Interviewer: The target is a transcriptional regulator with an XRE-family HTH domain, from Longimicrobium, and the binder is an antibody Fv; each chain is numbered sequentially from its first residue.
Target: MARYDPDPPFGAVLRRLRTDRRFTIEEAAQRGGVTANYLGDVERGQRNPTMKVVARILAGLQVSWTQFAELLDNSPEQKAP
Starting heavy and light chains: VH: DVQLQESGPSLVKPSQTLSLTCSVTGDSITSNKWSWIRKFPGNRLEYMGYVSQDGSTYYNPSLKSRISITRDTSKNQYYLDLNSVTTEDTATYYCANRTRGYWGQGTLVTVSA VL: DIVLTQSPATLSVTPGNSVSLSCRASQSVFMLLHWYQQKSHESPRLLIKAATYRESGIPSRFSGSGSGTDFTLSINSVETEDFGMYFCQQILRKLRTFGGGTKLEIK

Predicted structure:
Amino acid sequence: MARYDPDPPFGAVLRRLRTDRRFTIEEAAQRGGVTANYLGDVERGQRNPTMKVVARILAGLQVSWTQFAELLDNSPEQKAP
Amino acid sequence: DVQLQESGPSLVKPSQTLSLTCSVTGDSITSNKWSWIRKFPGNRLEYMGYVSQDGSTYYNPSLKSRISITRDTSKNQYYLDLNSVTTEDTATYYCANRTRGYWGQGTLVTVSA
Amino acid sequence: DIVLTQSPATLSVTPGNSVSLSCRASQSVFMLLHWYQQKSHESPRLLIKAATYRESGIPSRFSGSGSGTDFTLSINSVETEDFGMYFCQQILRKLRTFGGGTKLEIK
């Protein structure tokens, strides 16, 4: 079984939101109140963040839940590893 | 101003294929994901599937062997085919933009001998 | 499949009073839940996006709250134009699912 759940692709979408805003992992982690290692793991699909953690990361990136939902919905179909 | 309009027969016999067209105006069907949704008697809604910007599709597993969603980008239309219908497929069928909450008016399709 | 359970099935209200409609999910959908209104002979109308975000053009008497598995649509001072069906929809999974609806009717 793949470690990464392709539906929904939270990690890949969070990485895209961060990189589009030109934040490093360190900057985004600081703004979201998590460690850089933790955020890196979330982006790679190796950790499943809680709703509260996702909310803090999005707030740090200045991204609303509606923006996140739209990007999740419009993400390309993911391949299983 | 995006508008969606369903069209097709209102009566289909059991074992036949239910075929519907959605005509979209005010937006290109290649720029969004477009859905089919149906509402059964008794107000139960069922998501049937969608076609994506690149023409790929997703189908509700409960319908997987019976459903096909296709499109014609030159006509700005997309289509529903539902094979081997029974009376349980009687419903109001809607086309909808998947992400923006725009729906057509719906068309009642009755499956009856 | 994520099951959404709406309650009550029917809610009778006198115009001017306020109401709350419930949607409960069988598993967490985070904030990824929409609310729709459907009046008789009309298309469904998106009211609330992502649990709390009012769609453009929706009156401020409509508001959404909740998260995770428990969500509420509130209507302050119901107007006669508000009667009809209300549905919640989870948008977490590719397979969207809907609640069974709440019928808002005049008392």
């Amino acid at each position: 079984m793949a470690r990464y759940d392709p539906d929904p692709p939270f990690g890949a979408v969070l990485r895209r939101l961060r990189t589009d805003r030109r934040f490093t992992i360190e900057e985004a982690a600081q703004r979201g109140g998590v460690t850089a290692n933790y955020l890196g793991d979330v982006e790679r699909g190796q950790r499943n963040p809680t709703m509260k953690v996702v909310a803090r990361i999005l707030a740090g990136l200045q991204v609303s839940w509606t923006q996140f939902a739209e990007l999740l919905d419009n993400s390309p179909e993911q391949k299983a590893p | 101003d995006v508008q969606l309009q369903e069209s097709g027969p209102s009566l289909v016999k059991p074992s036949q294929t239910l075929s519907l067209t959605c005509s979209v105006t005010g937006d290109s069907i290649t720029s969004n994901k477009w859905s089919w949704i149906r509402k059964f008697p008794g107000n139960r809604l069922e998501y049937m599937g969608y076609v994506s910007q690149d023409g790929s599709t997703y189908y509700n597993p409960s319908l997987k062997s019976r459903i096909s969603i296709t499109r014609d980008t030159s006509k700005n239309q997309y289509y529903l085919d539902l094979n081997s219908v029974t009376t349980e497929d009687t419903a109001t069928y809607y086309c909808a933009n998947r992400t923006r909450g725009y729906w057509g008016q719906g068309t009642l399709v009755t499956v009856s001998a | 499949d994520i099951v959404l359970t709406q309650s009550p099935a029917t809610l009778s209200v006198t115009p001017g009073n306020s109401v709350s409609l419930s949607c409960r999910a069988s598993q967490s959908v985070f904030m990824l839940l929409h609310w729709y209104q459907q009046k008789s002979h009309e298309s469904p109308r998106l009211l609330i996006k992502a649990a709390t975000y009012r769609e453009s053009g929706i009156p401020s008497r409509f508001s959404g709250s909740g998260s995770g598995t428990d969500f509420t649509l509130s209507i302050n001072s119901v107007e006669t134009e508000d009667f009809g069906m209300y549905f919640c929809q989870q948008i977490l999974r590719k397979l969207r699912t809907f609640g069974g609806g709440t019928k808002l009717e005049i008392k």
Every structure and every effect discussed here is a model's prediction, with no laboratory binding measurements behind it. The first candidate combines heavy-chain R100Q with light-chain I91V and R96Y. How does it fare?

Designer: Predicted binding is reduced, so the start remains the baseline. In the third heavy-chain loop, Arg100 forms a salt bridge with target Glu70, and Gln100 makes no steady contact. In the third light-chain loop, Arg96 pairs with target Asp73, which Tyr96 only grazes. Ile91 touches target Ala69 slightly, and Val91 loses even that. Losing two positive charges opposite acidic residues probably hurts, though the three substitutions can't be separated.

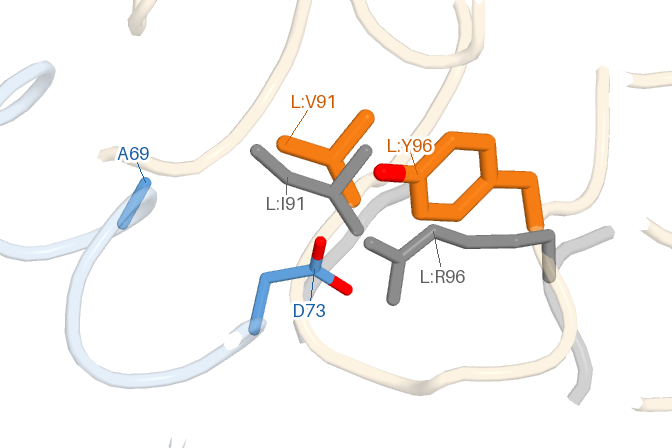
Light-chain R96Y and I91V near target Ala69 and Asp73, with old side chains gray, new ones orange and target residues blue. Dashes in these pictures mark polar contacts in a single prediction; the discussion ignores those that don't recur across predictions.

Interviewer: Next is light-chain A50Q alone, in the second light-chain loop.

Designer: This candidate is predicted to bind more weakly, and the baseline stays. Ala50 packs against target Trp65 and Thr66. Gln50 keeps Thr66 and reaches target Ala69, but gives up Trp65. Heavy-chain Arg98 also stops packing on target Asp73, while light-chain Arg93 gains contact with target Asp7. A longer, polar side chain is probably a poorer partner for Trp65 than a small, apolar one.

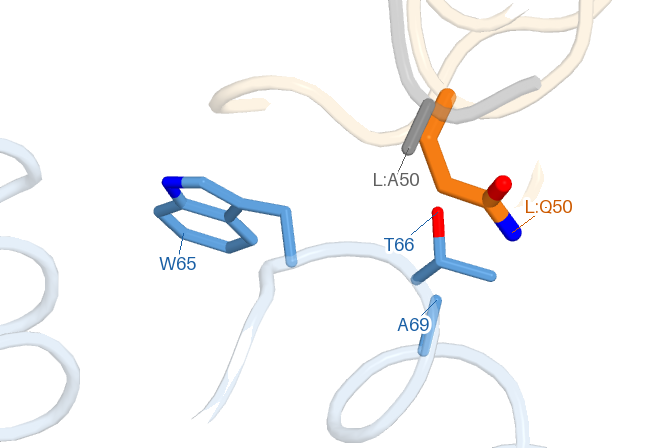
Light-chain A50Q near target Trp65, Thr66 and Ala69.

Interviewer: Now heavy-chain R98Y, light-chain F30L and light-chain A50N together.

Designer: Computed binding goes down by a large margin, so nothing is carried forward. In the baseline, heavy-chain Arg98 forms a salt bridge with target Asp73. Light-chain Phe30, in the first loop, packs on target Phe10, Thr50, Met51, Val54 and Trp65, and Ala50 covers Trp65 and Thr66. The model can't place this candidate with confidence, so its new contacts can't be read, nor can the loss be assigned to one substitution.

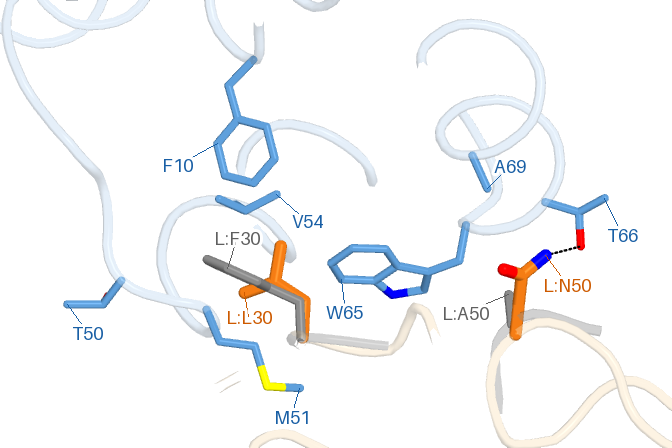
Light-chain F30L and A50N near target Phe10, Thr50, Met51, Val54, Trp65, Thr66 and Ala69.

Interviewer: What about light-chain L32Y, Y53D and K94M, one in each light-chain loop?

Designer: Predicted affinity decreases, and the baseline holds. Tyr32 actually touches more than Leu32 did, adding target Trp65, Phe68 and Leu72 to Phe10 and Ala69. Asp53, however, swaps Tyr53's packing on target Ser64, Trp65 and Thr66 for a hydrogen bond to Thr66. Met94 packs on target Tyr4, Asp5 and Pro6 but loses Lys94's salt bridge with target Glu77. Light-chain Arg93 picks up a salt bridge with target Asp7, evidently not enough to compensate. Losing the lysine's charge may contribute, but the trial can't isolate it.

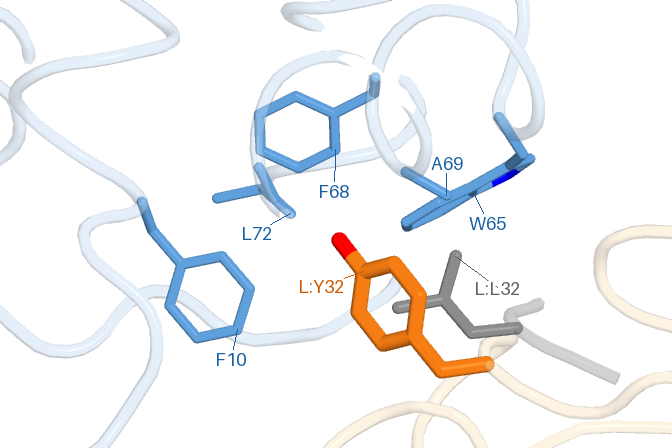
Light-chain L32Y near target Phe10, Trp65, Phe68, Ala69 and Leu72.

Interviewer: The next candidate has heavy-chain Y50S, light-chain F30R and light-chain R96L.

Designer: It is predicted to bind far more weakly, so the baseline is unchanged. Heavy-chain Tyr50, in the second loop, hydrogen-bonds to target Glu77; light-chain Phe30 packs into the target's Phe10, Met51, Val54 and Trp65 cluster; light-chain Arg96 pairs with target Asp73. Again the model offers no trustworthy placement to show what replaces these contacts. A charged arginine among apolar residues is a plausible problem, but not a proven one.

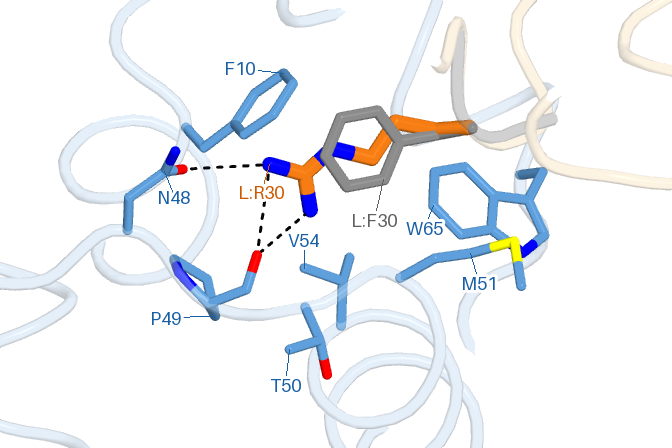
Light-chain F30R near target Phe10, Asn48, Pro49, Thr50, Met51, Val54 and Trp65.

Interviewer: And heavy-chain R98N with light-chain L92K?

Designer: Predicted binding is improved, and this candidate becomes the baseline. Heavy-chain Arg98 gives up its salt bridge with target Asp73, while the Asn98 side chain hydrogen-bonds to that residue's backbone. In the third light-chain loop, Leu92 packs on target Pro8 and Phe10; Lys92 keeps Phe10. Elsewhere, light-chain Lys49 gains a salt bridge with target Glu70, and Leu32 reaches target Phe68. Added positive charge near an acidic surface may help, but the two substitutions share the credit.

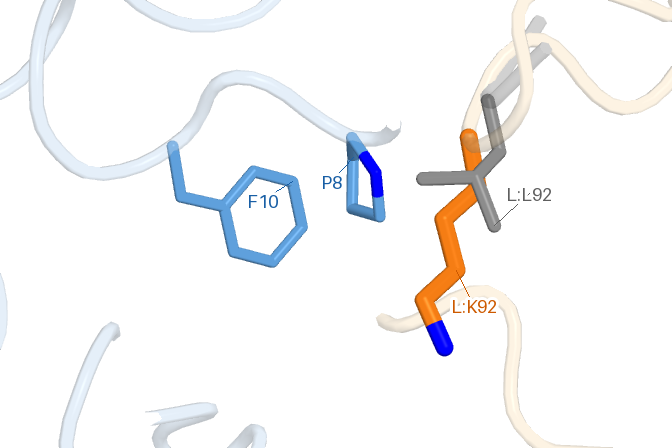
Light-chain L92K near target Pro8 and Phe10.

Interviewer: On that new baseline, heavy-chain K33G joins light-chain K49Y and A50P.

Designer: Computed binding drops sharply, and the candidate is set aside. Heavy-chain Lys33, in the first loop, has a salt bridge with target Glu77; Gly33 has no side chain to make one, and only its backbone bonds to target Asn74. Light-chain Tyr49 trades Lys49's salt bridge with target Glu70 for packing there and a hydrogen bond to Asp73. Pro50 keeps Ala50's contacts with target Trp65 and Thr66. Heavy-chain Tyr50 and Gln53 also lose their hydrogen bonds. Removing Lys33's charge may weaken the heavy chain's hold, though all three substitutions are in play.

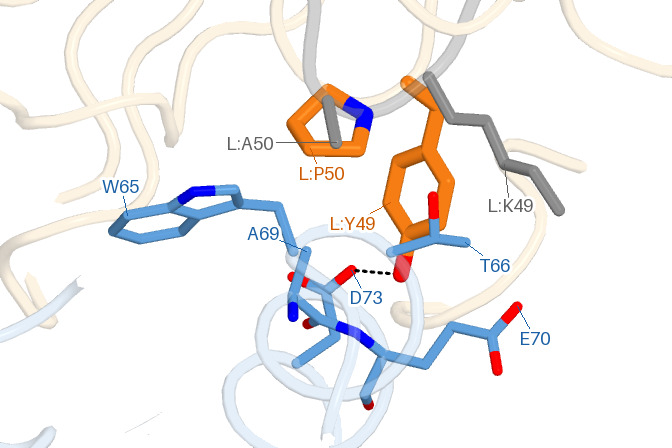
Light-chain K49Y and A50P near target Trp65, Thr66, Ala69, Glu70 and Asp73.

Interviewer: Then light-chain I91R, on its own.

Designer: This one is predicted to bind more tightly and becomes the baseline. Ile91 merely grazes target Ala69, Leu72 and Asp73, whereas Arg91 forms a salt bridge with Asp73. The gain comes despite losing light-chain Leu32's contact with target Phe68 and Lys49's salt bridge with Glu70. Opposite charges meeting at Asp73 is the likely reason, and here no other substitution clouds the result.

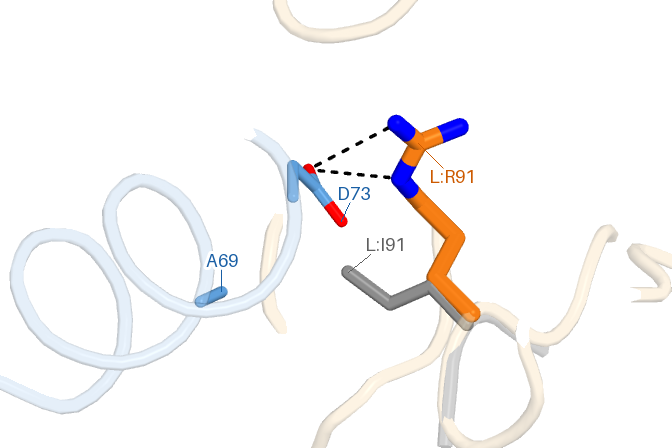
Light-chain I91R near target Ala69 and Asp73.

Interviewer: Heavy-chain T99P, light-chain F30L and light-chain L32F come next.

Designer: Predicted affinity decreases greatly, leaving the baseline in place. Leu30 still packs on target Phe10 and Met51 but loses Thr50, Val54 and Trp65. Phe32 gains target Trp65 and Phe68 while losing Phe10. In the third heavy-chain loop, Pro99 keeps target Asp73 but not Asn74. The smaller, non-aromatic Leu30 probably fills the apolar cluster less well, although its share of the loss is unknown.

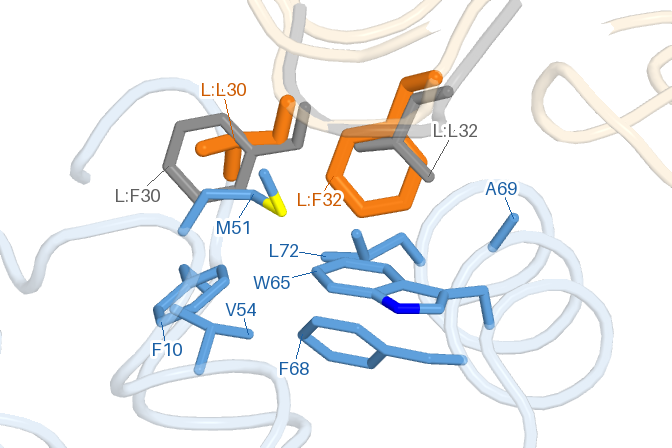
Light-chain F30L and L32F near target Phe10, Met51, Val54, Trp65, Phe68, Ala69 and Leu72.

Interviewer: How about light-chain A50N, Y53I and K94Y?

Designer: Computed binding goes down, and the baseline stays. Asn50 and Ile53 make only marginal contacts where Ala50 and Tyr53 had packed, with target Trp65 lost from position 50. Tyr94 packs on target Pro6 and Pro8 but loses Lys94's hydrogen bond to Asp7 and salt bridge with Glu77. Heavy-chain Lys33 and Thr99 also stop packing on target Asn74. An uncharged ring probably can't replace the lysine's attraction to acidic residues, but the three effects are mixed.

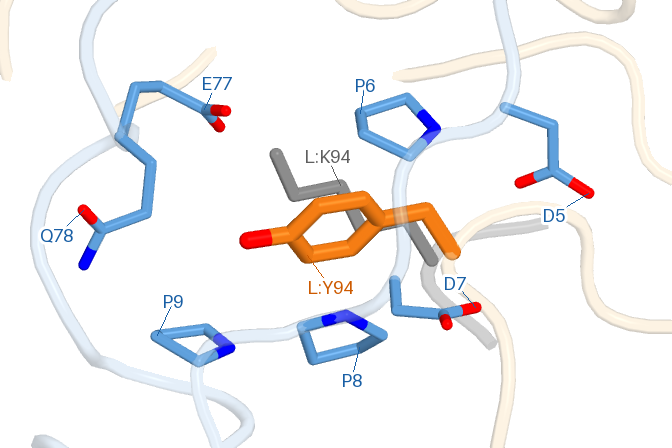
Light-chain K94Y near target Asp5, Pro6, Asp7, Pro8, Pro9, Glu77 and Gln78.

Interviewer: Now heavy-chain N32D with light-chain L32N and R96K.

Designer: Predicted binding is reduced by a wide margin, so the baseline is kept. Lys96 preserves the salt bridge with target Asp73, and heavy-chain Asp32 grazes target Asn74 just as Asn32 did. The visible loss is at light-chain position 32: Leu packs on target Phe10, Ala69 and Leu72, while Asn makes only slight contacts. A polar side chain in an apolar patch is a reasonable suspect, not an isolated cause. A new salt bridge between heavy-chain Asp54 and target Lys79 doesn't rescue the candidate.

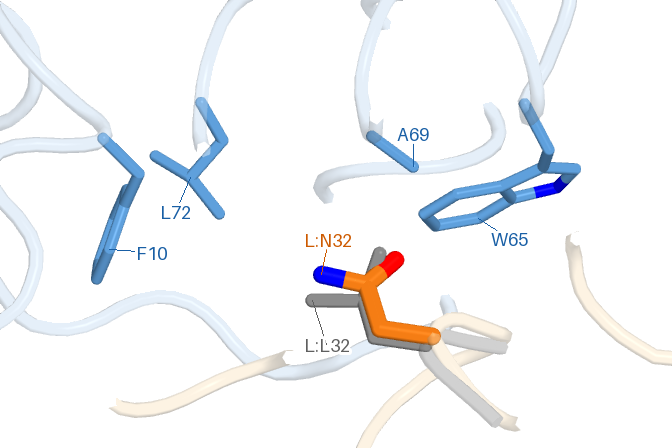
Light-chain L32N near target Phe10, Trp65, Ala69 and Leu72.

Interviewer: Two substitutions in the third light-chain loop follow: R93M and R96W.

Designer: Predicted binding is essentially unchanged, and the pair isn't adopted. Arg93 has a salt bridge with target Asp5 and bonds to Asp7's backbone; Met93 only brushes Asp7 and Pro8. Trp96 replaces Arg96's salt bridge with packing on the same Asp73. Light-chain Leu32 regains target Phe68, and Lys49 regains its salt bridge with Glu70. These gains may offset the lost charges.

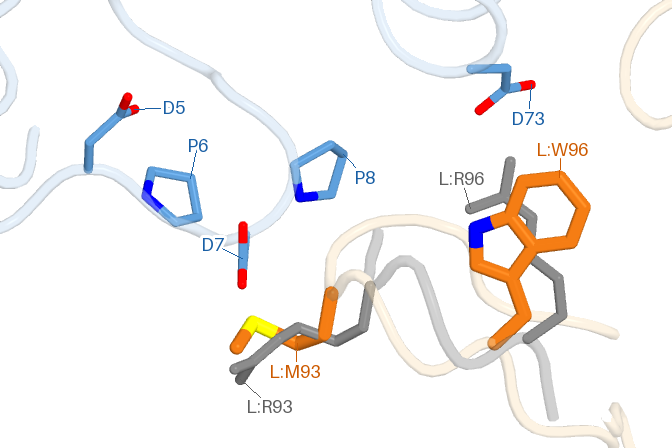
Light-chain R93M and R96W near target Asp5, Pro6, Asp7, Pro8 and Asp73.

Interviewer: Heavy-chain T99I, alone?

Designer: It makes about no difference to computed binding, so the baseline doesn't move. Ile99 keeps Thr99's packing on target Asp73 and Asn74 and adds Glu70. The extra apolar contact falls on an acidic residue, which may be why it brings little.

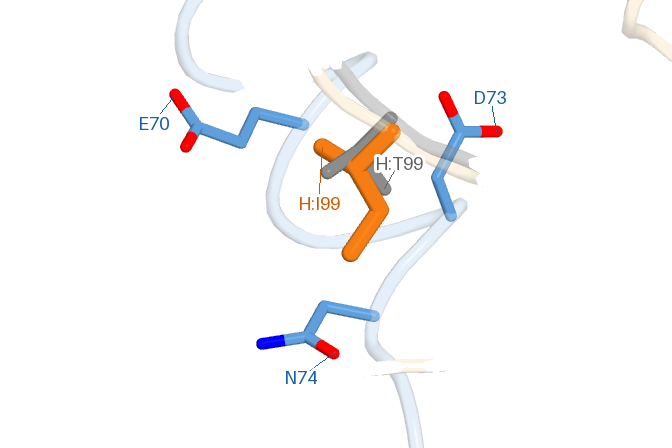
Heavy-chain T99I near target Glu70, Asp73 and Asn74.

Interviewer: Next, heavy-chain N32S with light-chain F30W and M31W.

Designer: This candidate is predicted to bind much more weakly, and the baseline survives. Trp30 keeps target Phe10, Met51 and Val54 but loses Thr50 and Trp65. Trp31 spreads from Met31's single partner, Trp65, to Met51, Val54, Leu58 and Phe68 as well. Meanwhile, light-chain Leu32 loses target Phe10, and Ala50 loses Thr66. Two bulky rings may disturb their neighbors, but the contacts alone don't settle it.

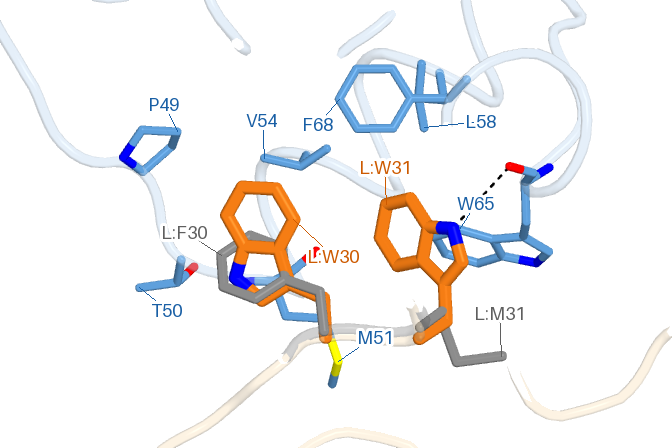
Light-chain F30W and M31W near target Pro49, Thr50, Met51, Val54, Leu58, Trp65 and Phe68.

Interviewer: Heavy-chain N98R returns an arginine to that position, alongside light-chain R93E.

Designer: Predicted affinity decreases, and neither substitution is kept. Heavy-chain Arg98 only grazes target Asp73, as Asn98 did. Light-chain Glu93 loses Arg93's salt bridge with target Asp5 and its bond to Asp7, leaving slight contact. Placing a negative charge beside two aspartates is probably unfavorable, though the pair was tested together.

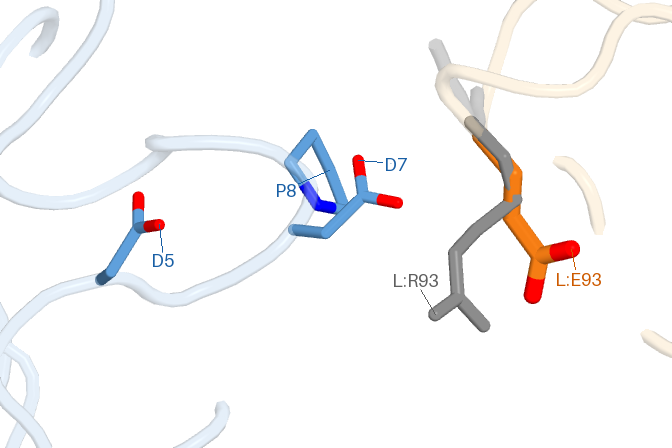
Light-chain R93E near target Asp5, Asp7 and Pro8.

Interviewer: And heavy-chain Y50Q and N98S with light-chain K92R?

Designer: Predicted binding is unchanged, near enough, so the baseline remains. Heavy-chain Gln50 keeps the hydrogen bond to target Glu77 but not Tyr50's packing. Ser98 loses Asn98's faint touch on Asp73. Light-chain Arg92 shifts from target Pro8 to Phe10 and bonds to Asp7's backbone. Keeping a positive charge at position 92 may help hold the balance.

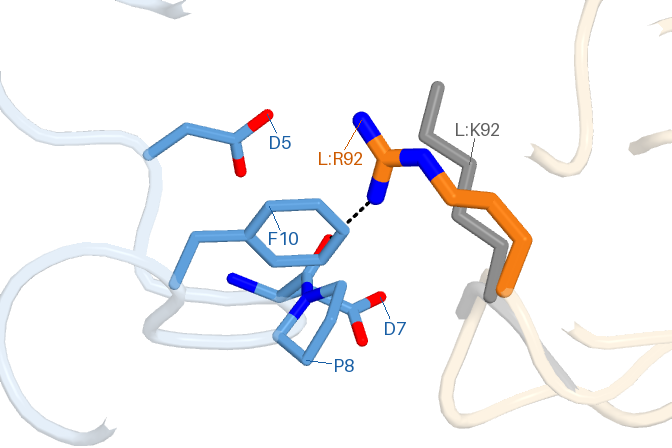
Light-chain K92R near target Asp5, Asp7, Pro8 and Phe10.

Interviewer: Light-chain R93M and R96W reappear, this time with heavy-chain N98R.

Designer: Computed binding goes up, and this candidate becomes the baseline. Heavy-chain Arg98 now hydrogen-bonds to target Asp73's backbone. Light-chain Met93 packs on target Asp7 and Pro8, Trp96 packs on Asp73, and Lys92 and Leu32 regain Phe10 and Phe68. Light-chain Lys94 loses its salt bridge with Glu77. The light-chain pair alone made no difference, so Arg98 seems to matter in this setting, although it didn't rescue R93E.

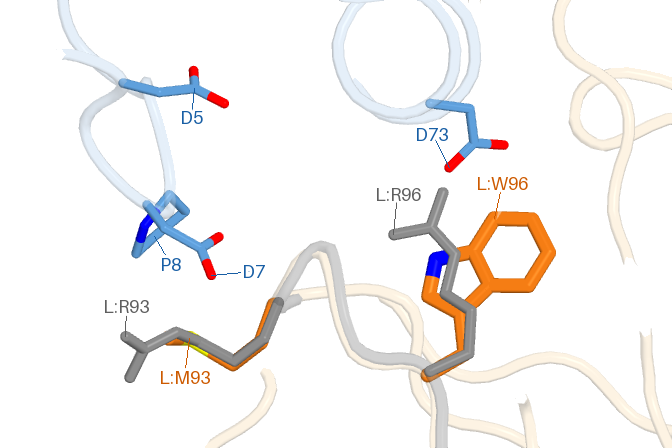
Light-chain R93M and R96W near target Asp5, Asp7, Pro8 and Asp73.

Interviewer: So which design finishes on top, and what does this target want from a binder?

Designer: That last candidate is the overall best, predicted to bind far more tightly than the start. It differs by light-chain I91R, L92K, R93M and R96W; heavy-chain position 98 is back to its original arginine.
Final heavy and light chains: VH: DVQLQESGPSLVKPSQTLSLTCSVTGDSITSNKWSWIRKFPGNRLEYMGYVSQDGSTYYNPSLKSRISITRDTSKNQYYLDLNSVTTEDTATYYCANRTRGYWGQGTLVTVSA VL: DIVLTQSPATLSVTPGNSVSLSCRASQSVFMLLHWYQQKSHESPRLLIKAATYRESGIPSRFSGSGSGTDFTLSINSVETEDFGMYFCQQRKMKLWTFGGGTKLEIK

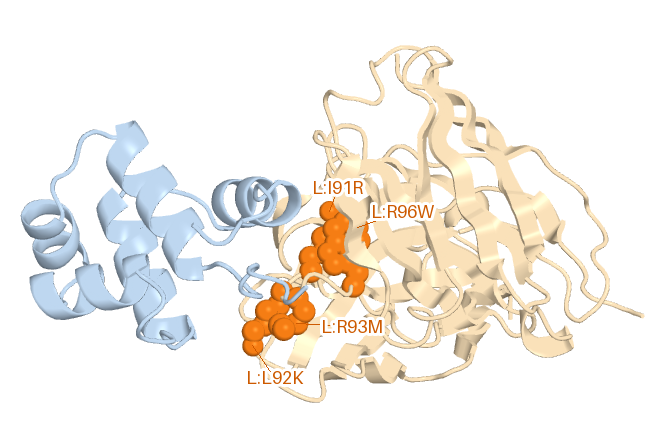
The whole final complex, target pale blue and binder pale orange, with side chains that differ from the start as orange spheres.

Interviewer: And the lessons?

Designer: The predictions favor an apolar light-chain anchor. Phe30 sits among target Phe10, Met51, Val54 and Trp65, and every candidate replacing it, with Leu, Arg or Trp, falls far, always alongside other substitutions. Keep Leu32 apolar, and keep position 50 small: A50Q loses on its own, while Asn and Pro appear only in losing combinations. Tyr53 also looks worth keeping, with the same caveat.

Around that anchor, the target is acidic. Arg91 facing Asp73 is the clearest single gain. Lys or Arg suits position 92, and Lys94 looks better than Met or Tyr. Position 93 tolerates Met but probably not Glu. At 96, Trp packing on Asp73 works in the best design, while Tyr, Leu and Lys appear only in losing mixtures.

On the heavy chain, Lys33 and a hydrogen-bonding residue at 50, Tyr or Gln, serve Glu77. Position 99 accepts Thr or Ile, and the best choice at 98 depends on its neighbors. Above all, avoid polar or charged side chains in the apolar cluster and negative charge beside the aspartates.